The target is a DM2 domain-containing protein from Limnohabitans sp. 2KL-51.

Target sequence: MDGNSRLLIPSIPLSLVVGEMPLTRIEVVSKIWTYVKKHDLQDKTDRRCIISDNKLFAIFGKPKVTMFEMAGLIGKHLK

Starting antibody Fv, with heavy (HC) and light (LC) chains each numbered sequentially: VH: QVQLVQSGGGLVKPGGSLRLSCAASGFTFKHAFMSWIRQAPGKGLEWVSDIDLFGDEKEYADFVKGRLTISRDNVKNSMYLHMNSLRVEDTAVYYCARSDETFDVWGQGTLVTVSA VL: EIVMTQSPGTLSLSPGETATLSCRASQMINKDKLAWYQQRRGQAPRLLIYGASSRATDTPDRFRGSGSGTDFILTISRLEPEDFAVYYCQYLYNNRWTFGQGTKLEIK

Predicted complex (target, then binder):
Amino acid sequence: MDGNSRLLIPSIPLSLVVGEMPLTRIEVVSKIWTYVKKHDLQDKTDRRCIISDNKLFAIFGKPKVTMFEMAGLIGKHLK
Amino acid sequence: QVQLVQSGGGLVKPGGSLRLSCAASGFTFKHAFMSWIRQAPGKGLEWVSDIDLFGDEKEYADFVKGRLTISRDNVKNSMYLHMNSLRVEDTAVYYCARSDETFDVWGQGTLVTVSA
Amino acid sequence: EIVMTQSPGTLSLSPGETATLSCRASQMINKDKLAWYQQRRGQAPRLLIYGASSRATDTPDRFRGSGSGTDFILTISRLEPEDFAVYYCQYLYNNRWTFGQGTKLEIK
């Protein structure tokens, strides 16, 4: 089973960033990274780290998240 | 049929250059982080480089820093590894891989041989 | 700067037996970031296990990952001929990927 190709329903916190429509896990990661770039949420010393704003904190539960780590943290927000 | 197909390897002399290519199909390439991993003959796996969705954020292993450049073309669904100032110890099979918290899709590998 | 050490280096067994492969981290790690890969001779690696114990797509249920802290185990029950390969553990720490040196599982 390719979990990255299944359409999944985002939780309410996640939907505030990626929208309410069903989407794949890989699309969620892409939309979050796009949101990070748009809102200048990258750490100044390590640009591959995310500094959570209020919306991202509701998703990640952490003030700082690495680029590759976010894929694991969004799993509980997709069903 | 998620697939990564590689090309561009070969034999070069020390100090030479090569460009490796990795073409993606069966998934939306622009949504994926990508990496290069290498394996010297008879040896284990070593991470080489990774690149974000847009090609803005690139990182390299210390042993290749300054000599290798990763890039991507999201229109052509392709990733590249530009290799310069090659050394004998760079001889390896180079794999491209789709990466998130793991490497879940791998290319078939491309052999680079650096020898006088 | 975490070192992943696999043991044994080579394991010689017969089809039908159970293999136990060890991966030890140089310090305590988050098991959610630990993965196992299989590489058959002449082939690219493939993902077997992620999150220390979750099987990837198409991984047979005879492959079982376990462990926490510094010690992680891949158990392969009822070995099939195609299971004789090299196995790598891998850890993702702070956007850096580290592989163990590999365990070769060879037919006795």

All structures here are computed, and every effect on binding comes from a calculated interface score rather than an experiment.

## HC position 30

What does HC K30L do to the starting design? Predicted binding is greatly reduced. The lysine only grazes the target's Ser30, whereas leucine packs against target Ile26 and Val29. But the antibody also docks differently, so these contacts are not simple additions to the old interface.

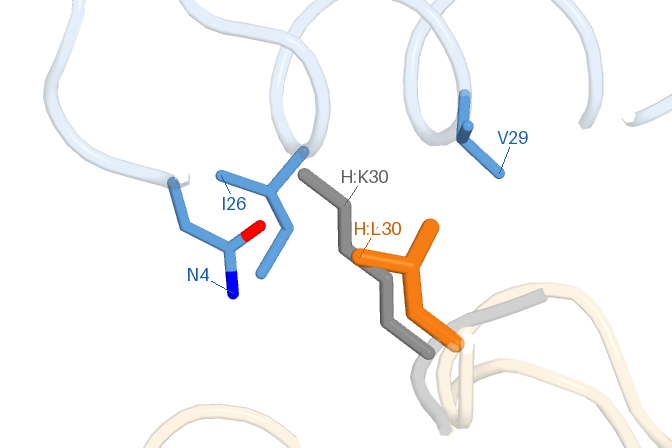
HC K30L near target Asn4, Ile26 and Val29, with the old binder laid onto the new pose (old side chain gray, new orange, target blue). The close-ups each come from a single predicted structure, whose polar contacts are dashed; the text follows the consensus of the predictions, so the two can differ.

## LC position 94

Does LC N94Q matter? Computed binding is essentially unchanged. Both amides merely brush the target's Thr66, suggesting a peripheral position. LC Thr57 loses its packing on target Met1, and the baseline stays.

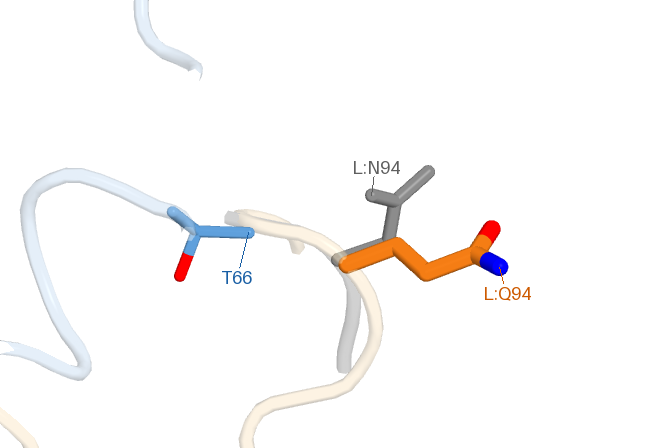
LC N94Q beside target Thr66.

## HC position 100

How does HC D100V fare in CDR-H3? Predicted binding is improved, and this candidate becomes the baseline. Aspartate's salt bridge with target Arg25 gives way to valine packing on Asn4 and Ile26. HC Arg98 also reaches Ile26, while HC Glu57 loses its salt bridge to target Arg47. Nonpolar packing seems more valuable here than charge.

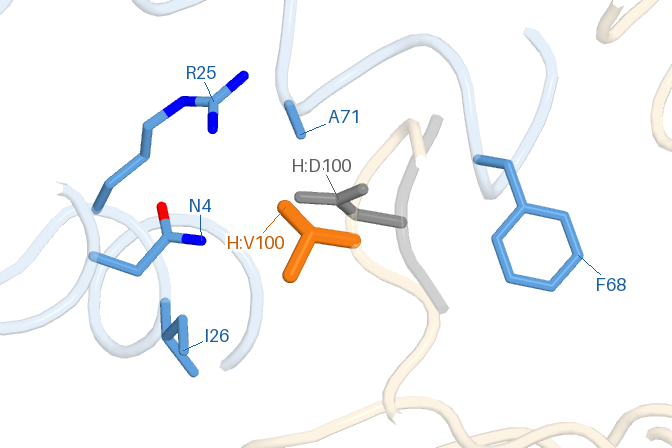
HC D100V among target Asn4, Arg25, Ile26, Phe68 and Ala71.

## A charge in CDR-L3

What about LC N94D? Computed binding hardly moves, so the baseline holds. Asparagine scarcely touches the target, while aspartate sits near the like-charged target Asp46. Neither that nor a lost salt bridge between HC Arg98 and target Asp2 carries a clear cost.

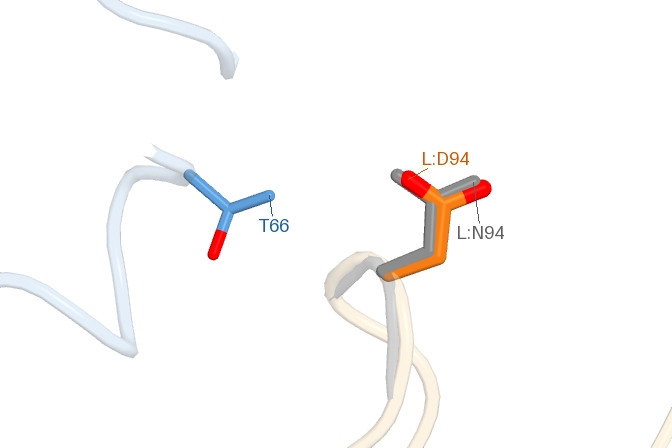
LC N94D beside target Thr66.

## CDR-H2 and CDR-L3

What happens with HC D52W, HC L53S and LC L92D together? The candidate is far inferior by the score and has no reliable pose. In the baseline, HC Asp52 hydrogen-bonds to target Trp33 and pairs with Lys37, HC Leu53 packs on target Ser30 and Trp33, and LC Leu92 contacts target Phe68. Losing a charge pair and two greasy side chains could each contribute.

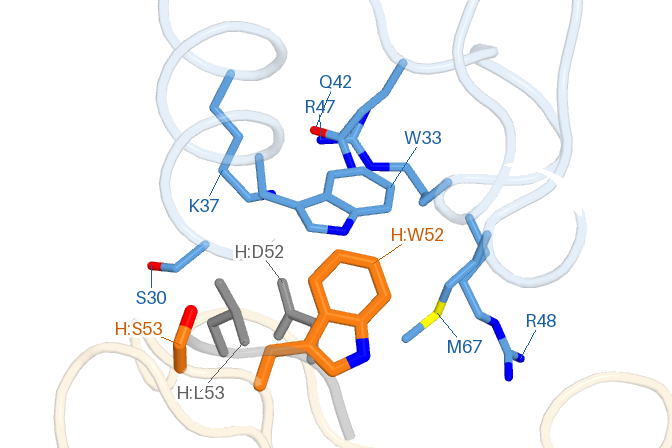
HC D52W and L53S with target Ser30, Trp33, Lys37, Gln42, Arg47, Arg48 and Met67.

## Both third loops

How do HC V100L, HC E101D and LC N94D combine? Computed binding goes up, and all three enter the baseline. Leucine keeps valine's contacts and adds target Val29. HC Asp101 retains glutamate's hydrogen bond to the target's Gly72 backbone, packs on Ala71 and Gly72, and forms a salt bridge with Arg25. LC Asp94 only skims target Thr66 and was neutral alone, so the HC pair probably supplies the gain.

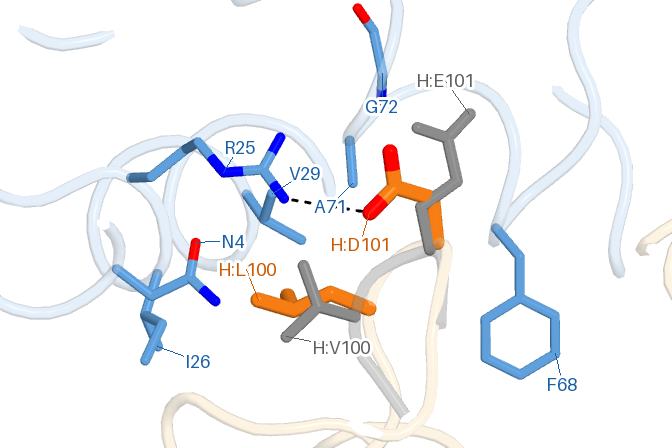
HC E101D and V100L with target Asn4, Arg25, Ile26, Val29, Phe68, Ala71 and Gly72.

## HC 50 and LC 57

What follows from HC D50Q with LC T57F? Predicted binding drops sharply. Glutamine reduces the salt bridge with target Arg48 to a hydrogen bond and gives up contact with Phe68. Phenylalanine spreads over the target's N-terminus but cannot make threonine's hydrogen bonds to the Met1 and Gly3 backbone. HC Phe33 also loses target Phe68 and Met70, hinting at a disturbed core.

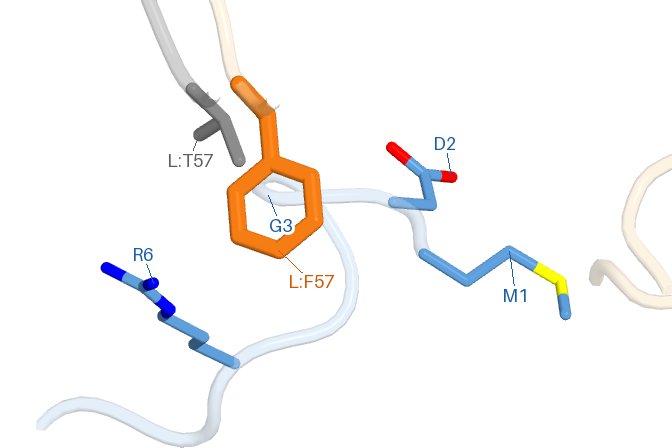
LC T57F with target Met1, Asp2, Gly3 and Arg6.

## CDR-H2 and CDR-H3

Where do HC D52S, L53P and L100S lead? This is expected to be a much weaker binder, with no dependable docking. The replacements remove the acid facing target Lys37 and the leucines covering Trp33 and Ile26. Smaller side chains plausibly leave those surfaces unfilled.

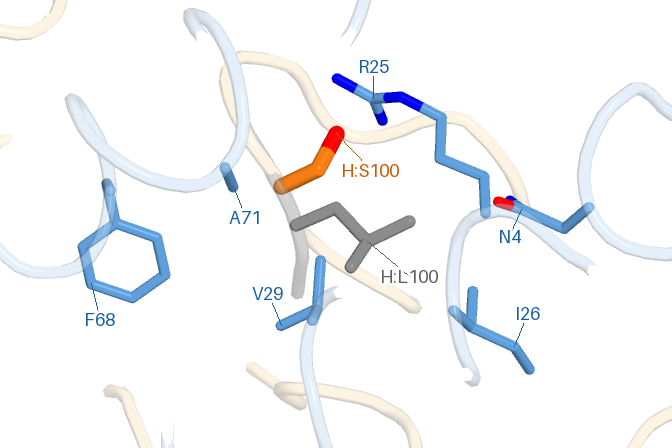
HC L100S with target Asn4, Arg25, Ile26, Val29, Phe68 and Ala71.

## HC 50, 52 and 99

What is the effect of HC D50N, D52R and S99Y? Computed binding falls steeply, and the pose is uncertain. The baseline's aspartates pair with target Arg48 and Lys37, while its small serine fits against Phe68. Neutralizing one acid and reversing the other likely suits this positive patch poorly, and tyrosine may add crowding.

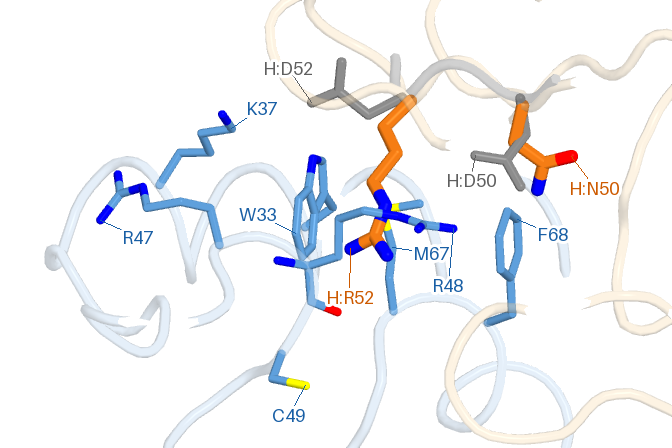
HC D52R and D50N laid onto the earlier pose, with target Trp33, Lys37, Arg47, Arg48, Cys49, Met67 and Phe68.

## Polar side chains in the third loops

How do HC L100S, HC D101Q and LC N95S perform? Predicted binding is heavily reduced. HC Ser100 loses leucine's packing on target Asn4, Ile26 and Val29. HC Gln101 contacts target Glu69 instead of pairing with Arg25. LC Ser95 keeps only its own backbone's bond to target Arg48, whereas asparagine also bonded to the backbone of Arg48, Met67 and Phe68. The three losses cannot be weighed separately.

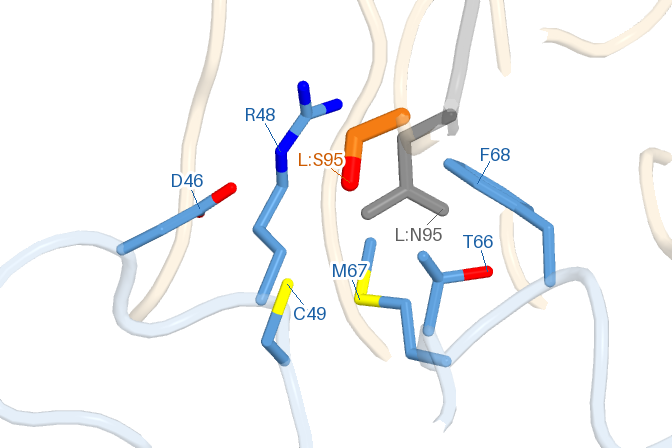
LC N95S with target Asp46, Arg48, Cys49, Thr66, Met67 and Phe68.

## LC position 97

What does LC W97M change? Computed binding goes down a long way. Methionine still touches the target's Phe68, as tryptophan did, but HC Ser99 loses that contact, HC Phe33 loses target Met70, and LC Asn95 loses a bond to target Arg48. The broad, rigid ring probably braces the surrounding pocket.

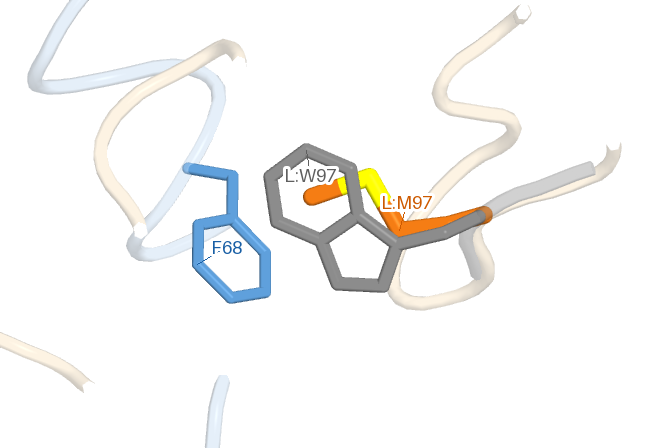
LC W97M against target Phe68.

## HC 52, HC 54 and LC 94

How does the trio of HC D52H, HC F54L and LC D94Y do? It is markedly inferior by the score. Histidine still packs on target Trp33 and Met67 but loses the Trp33 hydrogen bond and Lys37 salt bridge. Leucine keeps only Lys37, dropping Trp33 and Thr34. Tyrosine's new contacts with target Asp46, Cys49 and Thr66 apparently cannot compensate.

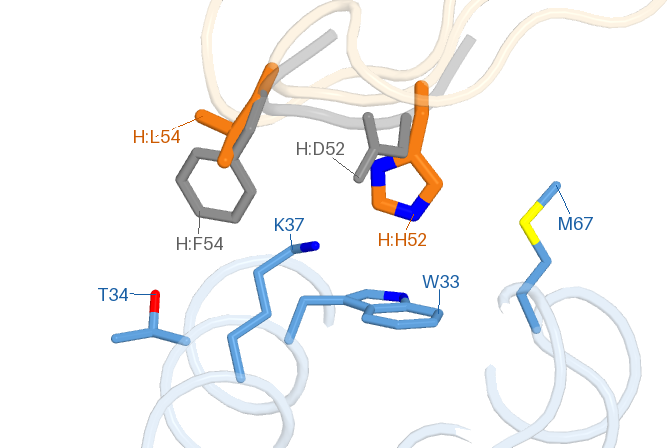
HC D52H and F54L with target Trp33, Thr34, Lys37 and Met67.

## HC 31 and 50

What comes of pairing HC H31L with HC D50Y? Predicted binding is much reduced, and no trustworthy pose emerges. Histidine had rested on target Ser30, while aspartate paired with Arg48 beside Phe68. A bulky, uncharged ring may fit that spot badly, though either replacement could be responsible.

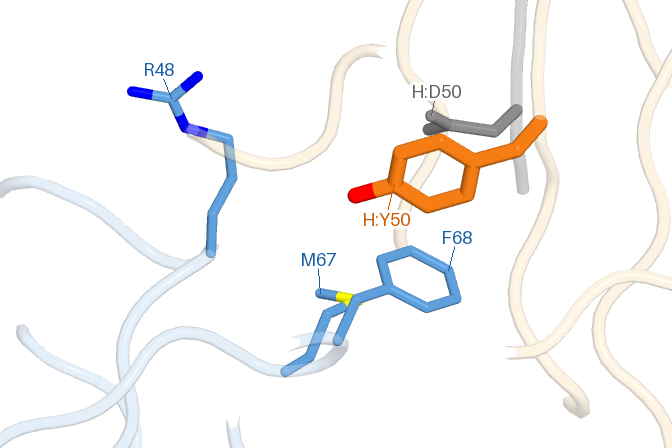
HC D50Y with target Arg48, Met67 and Phe68.

## An aromatic in CDR-H3

How does HC L100Y compare? It is expected to be a weaker binder. Tyrosine keeps target Ile26 and Val29 and trades Asn4 for Ala71, while HC Arg98 loses Ile26. The site seems to suit a branched aliphatic side chain better than a large ring.

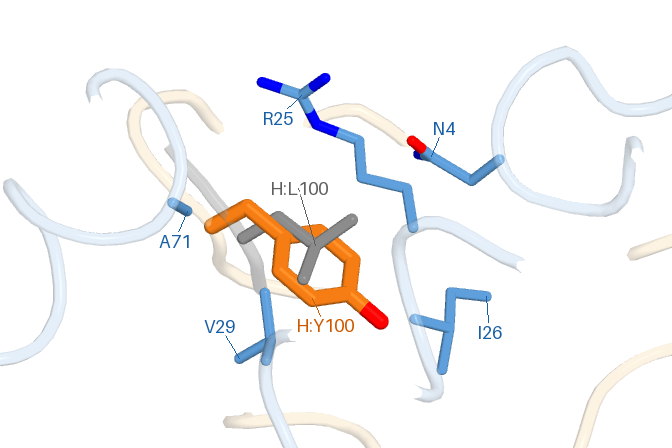
HC L100Y with target Asn4, Arg25, Ile26, Val29 and Ala71.

## CDR-L1 and CDR-L2

What do LC K33R and T57S bring? Computed binding goes up, and both join the baseline. Arginine packs on target Gly72, abandoning lysine's salt bridge with Glu69. Serine keeps threonine's hydrogen bond to the target's Met1 backbone, but not the Gly3 bond or Met1 packing. These contacts do not explain the gain.

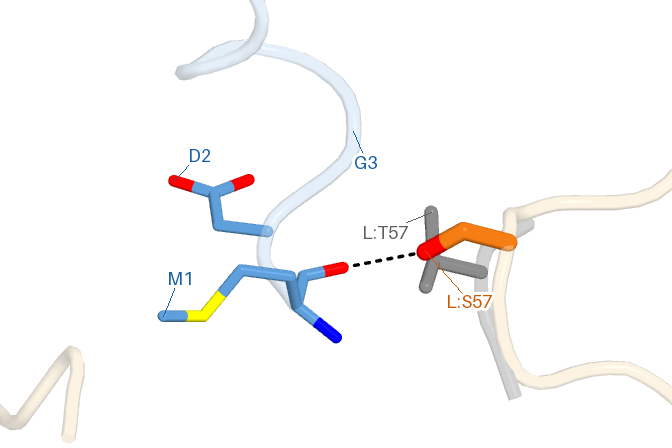
LC T57S with target Met1, Asp2 and Gly3.

## HC position 54

Does HC F54Y make a difference? Predicted binding is about the same, so phenylalanine stays. Both rings pack on target Trp33 and Lys37. Tyrosine turns the Thr34 contact into a hydrogen bond, perhaps gaining no more than it gives up in bonds to water.

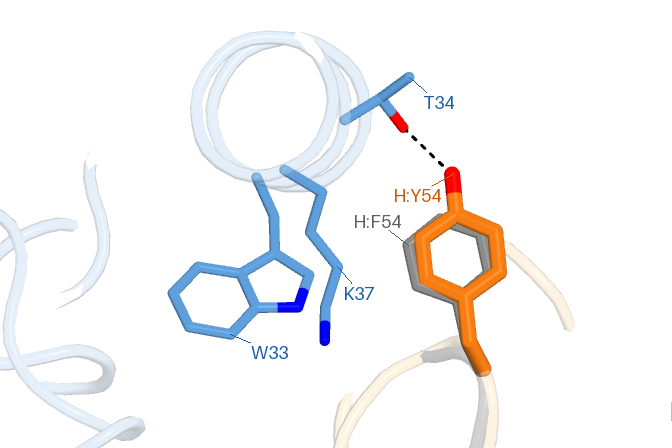
HC F54Y with target Trp33, Thr34 and Lys37.

## HC 101 and LC 95

And HC D101S with LC N95R? Computed binding is far lower. Serine loses aspartate's salt bridge to target Arg25 and makes no lasting contact. Arginine merely packs on target Arg48, forfeiting asparagine's hydrogen bonds to Arg48, Thr66 and Phe68. HC Phe33 also loses target Phe68 and Met70, suggesting that the disruption spreads.

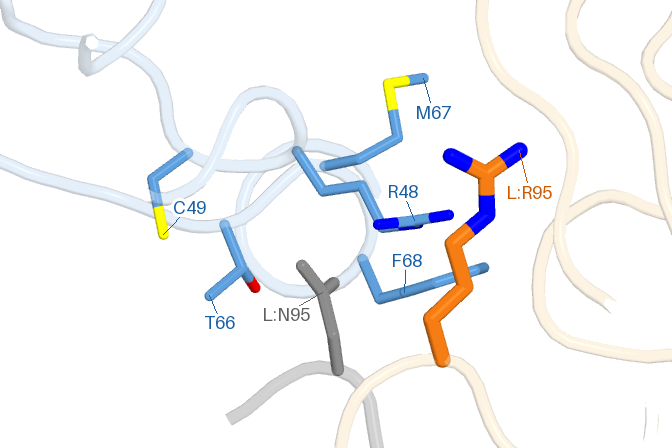
LC N95R with target Arg48, Cys49, Thr66, Met67 and Phe68.

## What this target wants

The best design carries HC D100L and E101D with LC K33R, T57S and N94D. Its modelled interface is confident, and its predicted binding is greatly improved over the start.

Final sequence: VH: QVQLVQSGGGLVKPGGSLRLSCAASGFTFKHAFMSWIRQAPGKGLEWVSDIDLFGDEKEYADFVKGRLTISRDNVKNSMYLHMNSLRVEDTAVYYCARSLDTFDVWGQGTLVTVSA VL: EIVMTQSPGTLSLSPGETATLSCRASQMINKDRLAWYQQRRGQAPRLLIYGASSRASDTPDRFRGSGSGTDFILTISRLEPEDFAVYYCQYLYDNRWTFGQGTKLEIK

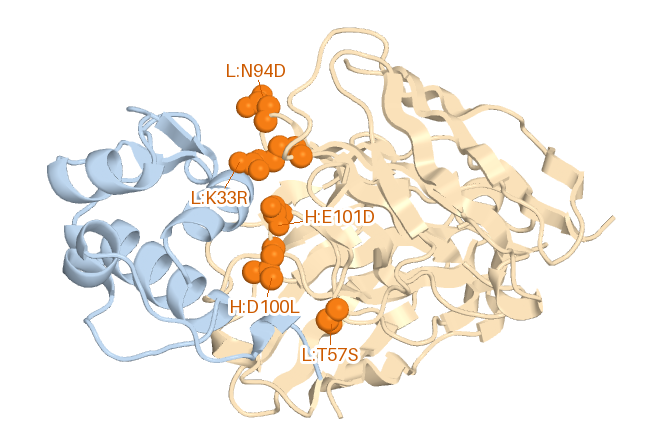
The final complex, with the target pale blue, the binder pale orange and side chains that differ from the start as orange spheres.

The predictions favor a snug enclosure for the target's Phe68, built from HC Phe33, HC Ser99, LC Leu92 and especially LC Trp97. They also favor a branched nonpolar residue at HC 100, and either phenylalanine or tyrosine at HC 54, which joins HC Leu53 against target Trp33.

Around this packing, they favor aspartates at HC 50, 52 and 101, facing target Arg48, Lys37 and Arg25, and asparagine at LC 95 for bonding to the target's backbone. Evidence for these comes from combined replacements, so individual contributions are uncertain. LC 94 tolerates an amide or an acid, while arginine at LC 33 and serine at LC 57 are favored as a pair.

The computed results argue against removing those three HC acids, shrinking LC Trp97, putting aspartate or tyrosine at HC 100, or adding leucine at HC 30, where new contacts come with a different pose.